The target is the large ribosomal RNA subunit accumulation protein YceD from Thioalkalivibrio.

Target sequence: MTRIPVSLDPFLPRALNQRWEGDYSAKDLPRVAAAARGADVTVHAALTIVKGALGEIRLRGTIEGSVGQQCQRCLQPMRWQFRLAPDVALVRPGVPSADLGAGEETVEVEEDGLFRPAGFVEDEILLAWPLSPRHEDCSAGHGREFEPGAVSAEESPFAVLKGMRKGTS

Starting minibinder sequence: QNRKKELLEIILEQLKIKEAIIILLFSRIMKRRKSGGSKRDIKRLKKVLEDFIESAKILISYLEEEKERRRRQ

Predicted structure:
Amino acid sequence: MTRIPVSLDPFLPRALNQRWEGDYSAKDLPRVAAAARGADVTVHAALTIVKGALGEIRLRGTIEGSVGQQCQRCLQPMRWQFRLAPDVALVRPGVPSADLGAGEETVEVEEDGLFRPAGFVEDEILLAWPLSPRHEDCSAGHGREFEPGAVSAEESPFAVLKGMRKGTS
Amino acid sequence: QNRKKELLEIILEQLKIKEAIIILLFSRIMKRRKSGGSKRDIKRLKKVLEDFIESAKILISYLEEEKERRRRQ
Repeated sequence: MTRIPVSLDPFLPRALNQRWEGDYSAKDLPRVAAAARGADVTVHAALTIVKGALGEIRLRGTIEGSVGQQCQRCLQPMRWQFRLAPDVALVRPGVPSADLGAGEETVEVEEDGLFRPAGFVEDEILLAWPLSPRHEDCSAGHGREFEPGAVSAEESPFAVLKGMRKGTS
Repeated sequence: QNRKKELLEIILEQLKIKEAIIILLFSRIMKRRKSGGSKRDIKRLKKVLEDFIESAKILISYLEEEKERRRRQ
């Protein structure tokens, strides 16, 4: 098992078809830890660099784990469990990538030419972060895995505050 | 009363998280401005901004209610 490096040059031939696997903690992912309100962060990543159909360098893998959150509806703790499967083209800074197509997701390596996996893993988690986390059925002590979706105004934190405004008379 | 303070604290923390996501998305969009391929990020950014605005409206409503309570004392 090869540990995930702190940094690497993904454009060197020796990077192709390498597989890296490892765990990240709250100390490794400070922005995720800040968003999750603490140290209860568990993340496992498995990453590889391959050549894509157009000859581009691609980063592929899985990022899975869980972080603690608070339900927006009932205000009780909940956990967001996630499994992400990134598949992105790695590009050099400032180099146009028009040949990759209009919908293609790309990630620029740093100005020094290096890719830093921890920062990438953190970005992917933040980009997937649920905007309105809530239990499916918010009874006291009743928890469910968060699902992205619309929350009605009557069942949201807005409904609680609306009641407070009307109750001031 | 403790429920009201708890809700407002949670909303403030949610604004902080949304701010971090907004900064990340904007940075990615600006880096790729010349290369293209930002449709997914732009769509996501719009949604995060909408949610941010809604959270901010809750805080504004609280301040208006607090101002009204003090005027009535």

All structures and binding effects here were computed, not measured.

## Design 1: positions 32 and 44

Mutating binder arginine 32 to histidine and arginine 44 to tyrosine was flagged as probably loosening binding relative to the start, which remained the working design. Arg44 had hydrogen-bonded to the backbone of target Leu127 and Trp129, which tyrosine only grazed. His32 kept a bond to target Thr106 but lost the one to Glu104. Arginine's reach and multiple donors may suit those backbone carbonyls better.

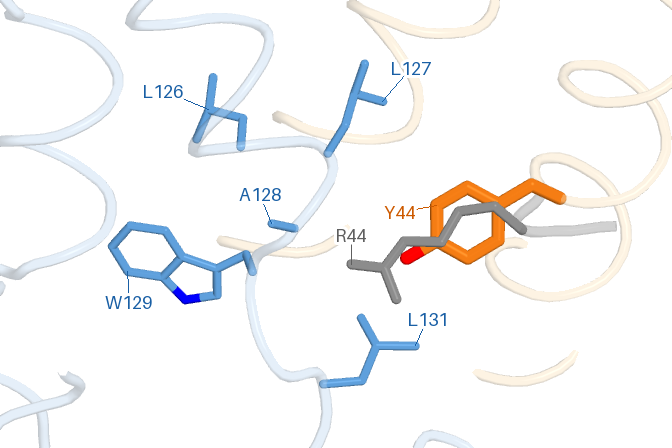
Arginine 44 to tyrosine near target Leu127, Trp129 and Leu131, with the old side chain gray, the new one orange and target residues blue. Here and below, any dashes link polar atoms that lie close in one sampled model; the text goes by what most predictions agree on, which may be fewer bonds.

## Design 2: positions 41 and 55

Aspartate 41 to phenylalanine and serine 55 to glutamate in the binder were expected to raise affinity, and both were kept. Asp41 had no stable partner, whereas Phe41 lay against target Glu105, plausibly replacing charge repulsion with packing. Glu55 gave up serine's faint contact with target Phe158. The binder also shifted, and its Lys18 bonded to the backbone of target Leu131.

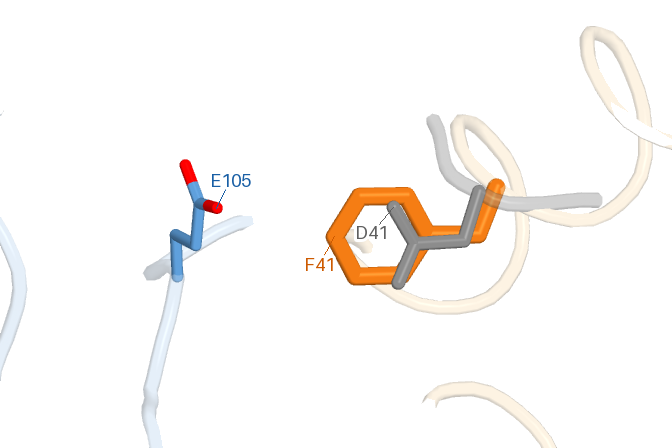
Aspartate 41 to phenylalanine beside target Glu105.

## Design 3: positions 10, 17 and 18

With isoleucine 10 to leucine, isoleucine 17 to valine and lysine 18 to alanine, the binder's hold was predicted to loosen, so none was kept. Leu10 traded target Leu75 and Phe158 for Gln72, and Ala18 lost the backbone bond to target Leu131. Val17 retained isoleucine's partners, making it the least obvious suspect.

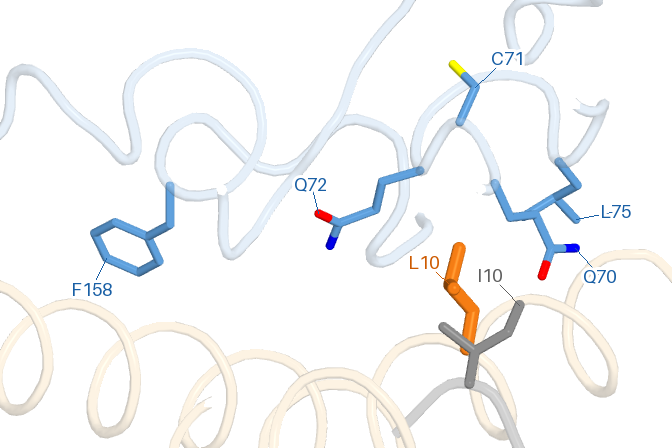
Isoleucine 10 to leucine among target Gln70, Gln72, Leu75 and Phe158.

## Design 4: positions 3 and 35

The modeled complex suggested that arginine 3 to tyrosine with serine 35 to aspartate weakened binding, and the working design stood. Binder position 3 went from brushing target Pro157 to resting on Met164. Ser35 had skimmed target Gly103 and Glu104, while Asp35 made no lasting contact, perhaps repelled by that acidic stretch.

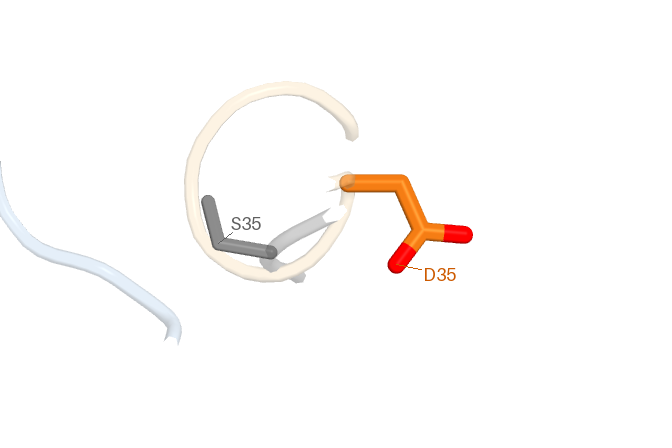
Serine 35 to aspartate, with the old binder overlaid on the new pose and no target residue near enough to draw.

## Design 5: positions 3, 6 and 14

For arginine 3 to glutamine, glutamate 6 to leucine and glutamine 14 to leucine, predicted affinity was severely compromised, and all were dropped. Of the original binder residues, only Gln14 had a firm contact, with target Gln72. Losing that polar pairing may have mattered, but the new binder could not be placed reliably enough to tell.

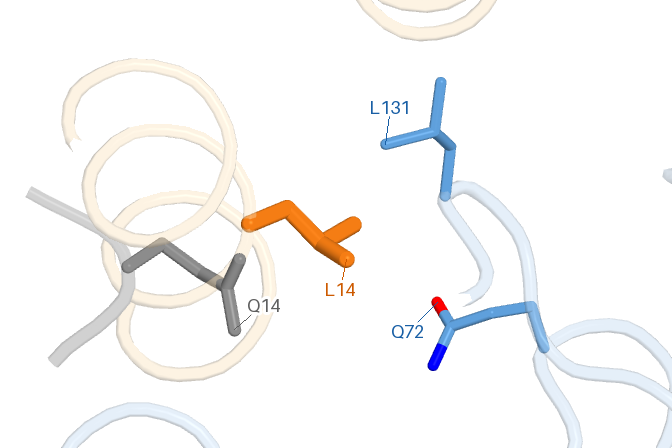
Glutamine 14 to leucine with target Gln72 and Leu131.

## Design 6: positions 3, 13 and 31

Arginine 3 to tyrosine, glutamate 13 to histidine and lysine 31 to arginine were flagged as probably binding far more tightly, and all joined the working design. Glu13 had hardly reached target Ala34, but His13 nestled against Ala35 and Arg37 and bonded to the Ala35 backbone. Binder Arg31 added a salt bridge to lysine's packing on target Glu108. Tyr3 made only glancing contacts, so the other two seem likelier contributors, though neither was tested alone.

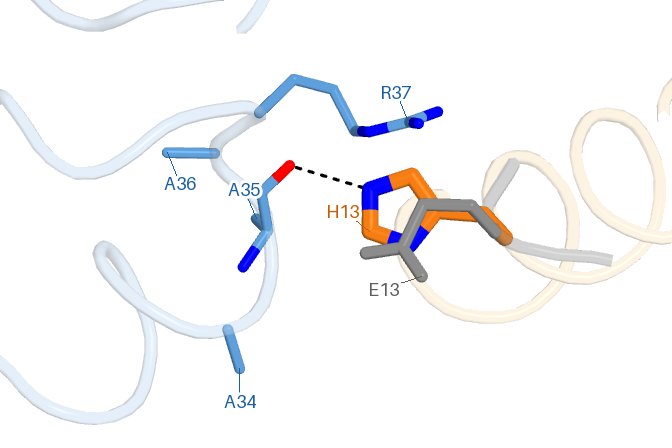
Glutamate 13 to histidine beside target Ala34, Ala35 and Arg37.

## Design 7: positions 24 and 32

Leucine 24 to isoleucine and arginine 32 to asparagine in the binder were expected to increase affinity, and both were carried forward. Ile24 kept leucine's contacts with target Asp123, Leu126 and Leu127. Asn32 exchanged a bond to the target's Glu104 backbone for bonds to both the backbone and side chain of Thr106. The shorter amide may have allowed a closer fit, since binder Ser35 now also bonded to target Gly103.

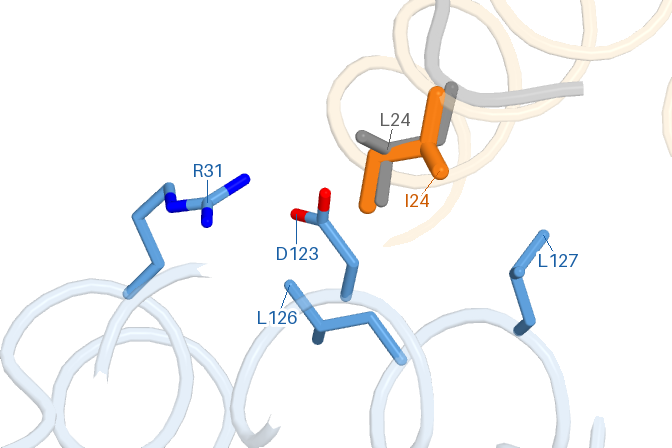
Leucine 24 to isoleucine against target Asp123, Leu126 and Leu127.

## Design 8: positions 32, 55 and 58

Given asparagine 32 to serine, glutamate 55 to valine and isoleucine 58 to leucine, the binder's modeled grip loosened, and the set was discarded. Ser32 lost the bonds to target Thr106, probably because a short hydroxyl could not replace the amide. Val55 found no steady partner, and Leu58 kept isoleucine's.

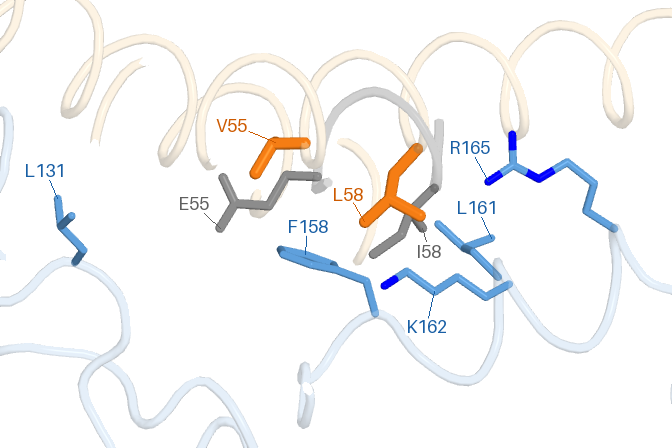
Isoleucine 58 to leucine and glutamate 55 to valine with target Leu131, Phe158, Leu161 and Lys162.

## Design 9: positions 13, 47 and 61

Modeling suggested that histidine 13 to tryptophan, lysine 47 to aspartate and serine 61 to aspartate loosened binding, so none was adopted. Trp13 preserved histidine's contacts and added target Ala34, while Asp61 left target Lys162 for a salt bridge with Arg165. Asp47 largely lost lysine's packing against target Leu131, a possible cost, but the contacts did not clearly explain the result.

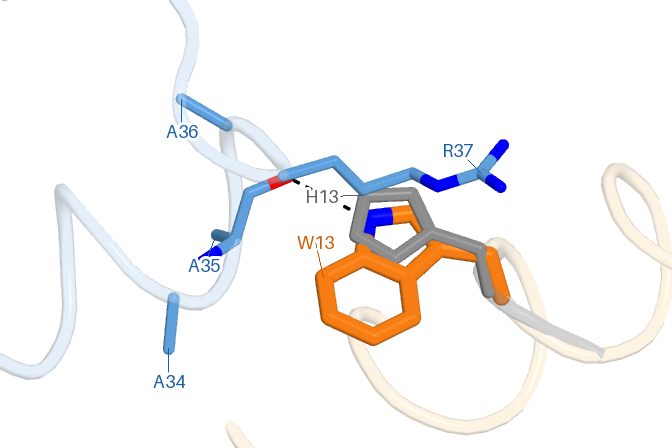
Histidine 13 to tryptophan beside target Ala34, Ala35 and Arg37.

## Design 10: positions 25 and 54

Computed affinity for leucine 25 to methionine with glutamate 54 to lysine fell sharply, and the pair was dropped. Binder position 25 still met target Leu127, and position 54 still had no stable partner, so local contacts did not account for the fall. Elsewhere, binder Ile21 lost target Trp129 and binder Tyr62 lost target Leu161.

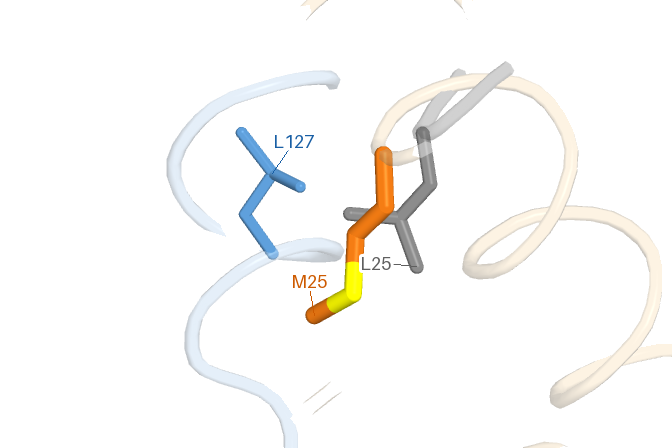
Leucine 25 to methionine against target Leu127.

## Design 11: positions 37, 48 and 62

Glycine 37 to methionine, valine 48 to leucine and tyrosine 62 to methionine were flagged as probably far looser than the working design, which stood. Leu48 and Met62 stayed on target Leu131 and Leu161, respectively. Met37 lost glycine's light contact with target Gly103 through Glu105. Near the turn between the binder's helices, glycine's flexibility may matter.

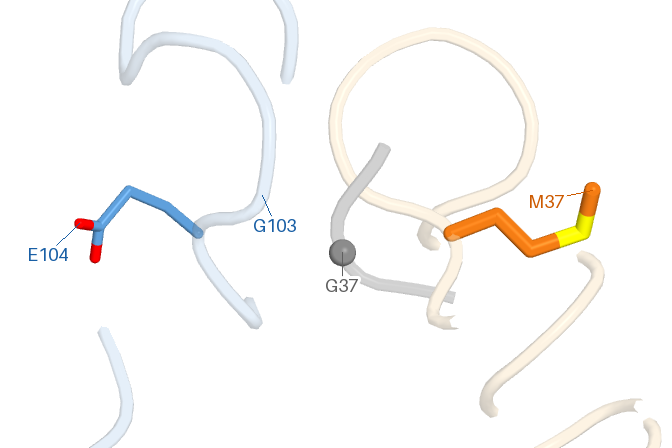
Glycine 37 to methionine near target Gly103 and Glu104.

## Design 12: positions 28 and 37

Arginine 28 to isoleucine and glycine 37 to arginine were expected to lower affinity greatly, and neither was kept. Binder Arg37 gained a salt bridge to target Glu105, but Ile28 lost the one to target Glu124, along with packing on Val107. Binder Arg31 also lost its bridge to target Glu108. One new charge pair apparently could not repay the disrupted network.

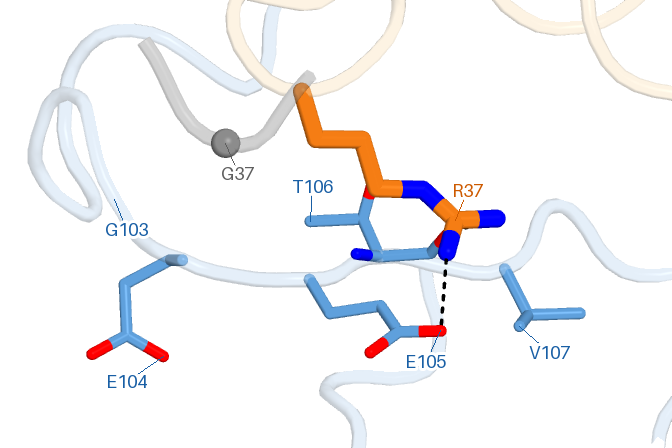
Glycine 37 to arginine near target Glu104, Glu105 and Thr106.

## Design 13: positions 7 and 14

With leucine 7 to phenylalanine and glutamine 14 to threonine present, the binder's hold was predicted to weaken, and both were discarded. Leu7 had sat against target Phe158 and Leu161, whereas Phe7 met Pro157 instead, perhaps too bulky for the original spot. The shorter Thr14 scarcely reached target Gln72.

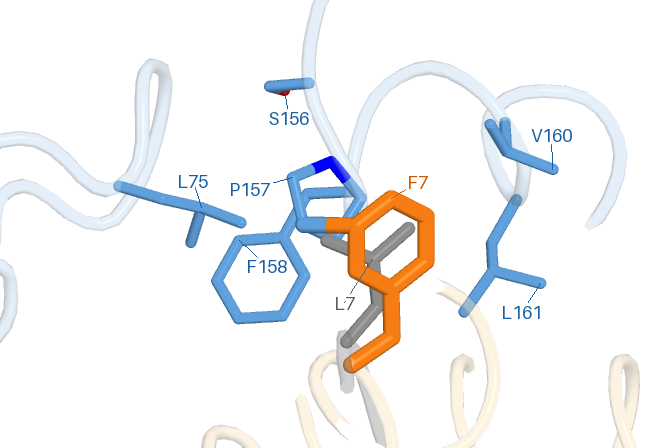
Leucine 7 to phenylalanine among target Pro157, Phe158 and Leu161.

## Design 14: positions 10 and 21

The model suggested that isoleucine 10 to tryptophan with isoleucine 21 to asparagine greatly loosened binding, leaving the working design unchanged. Trp10 kept isoleucine's partners and added target Gln72 and Pro157. Asn21 replaced packing on target Leu126 and Trp129 with a bond to the Leu126 backbone. An amide in that greasy patch was probably costly, though tryptophan may also have crowded its neighbors.

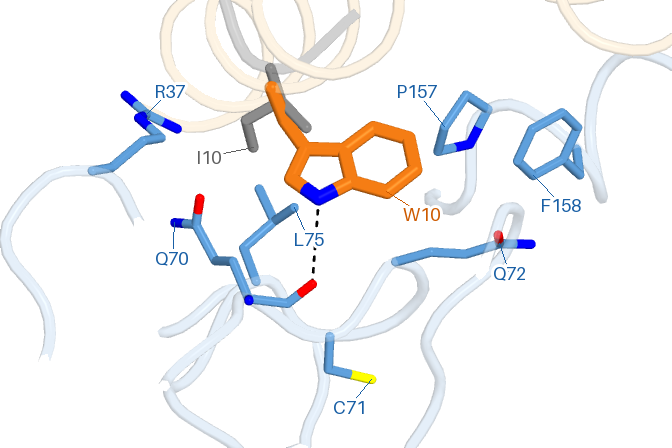
Isoleucine 10 to tryptophan among target Gln70, Gln72, Leu75, Pro157 and Phe158.

## Design 15: positions 25 and 28

For leucine 25 to valine with arginine 28 to tyrosine, predicted affinity was badly compromised, and neither was retained. Unlike leucine, Val25 hardly reached target Leu127. Tyr28 still lay on target Val107 but lost the Glu124 salt bridge. Both reach and charge may have mattered.

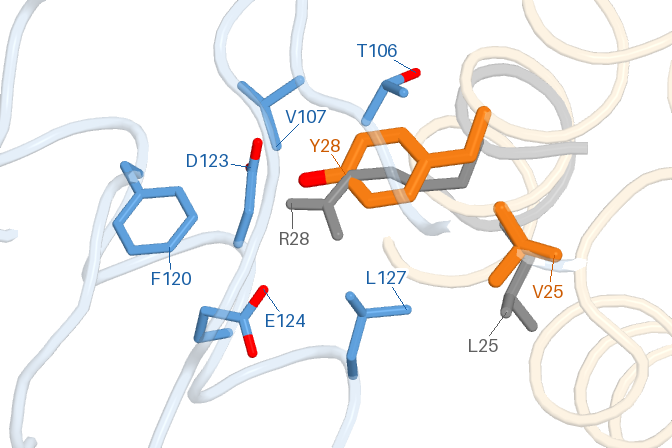
Arginine 28 to tyrosine and leucine 25 to valine with target Val107, Glu124 and Leu127.

## What the predictions favor

Design 7, which also carried the mutations from designs 2 and 6, was best overall, with far stronger predicted binding than the start and a confidently modeled interface.

Final sequence: QNYKKELLEIILHQLKIKEAIIIILFSRIMRNRKSGGSKRFIKRLKKVLEDFIEEAKILISYLEEEKERRRRQ

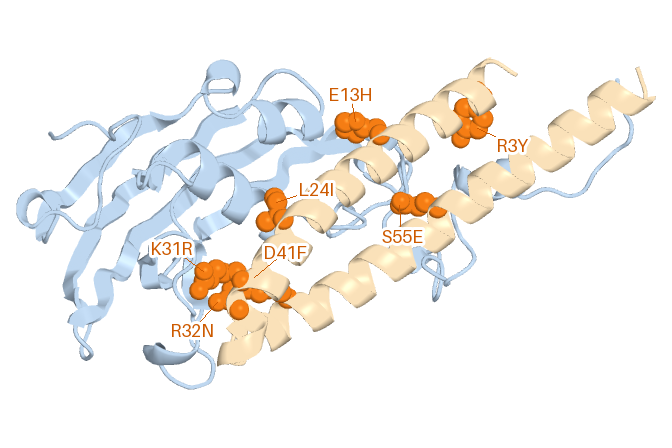
The final complex, with the target pale blue, the binder pale orange and side chains that differ from the start as orange spheres.

The predictions favor aliphatic side chains along the binder's first helix: Leu7 and Ile10 on the target patch formed by Leu75, Phe158 and Leu161, and Ile17, Ile21, Ile24 and Leu25 across target Leu126, Leu127 and Trp129. From the second helix, Phe41 covers target Glu105, Lys47 and Val48 cover Leu131, and Ile58 and Tyr62 cover Leu161.

Around that packing, they favor binder arginines at 28, 31 and 40, facing target Glu124, Glu108 and Glu105, respectively. They also favor side chains that hydrogen-bond to the target backbone, namely His13, Lys18, Asn32 and Arg44, and keeping Gln14 beside target Gln72.

Because mutations came in groups, the warnings are tentative. The predictions disfavor aromatics at binder positions 7 and 10, a polar residue at 21, aspartate at 35 or 47, and replacing Leu25, Arg28, Gly37 or Arg44.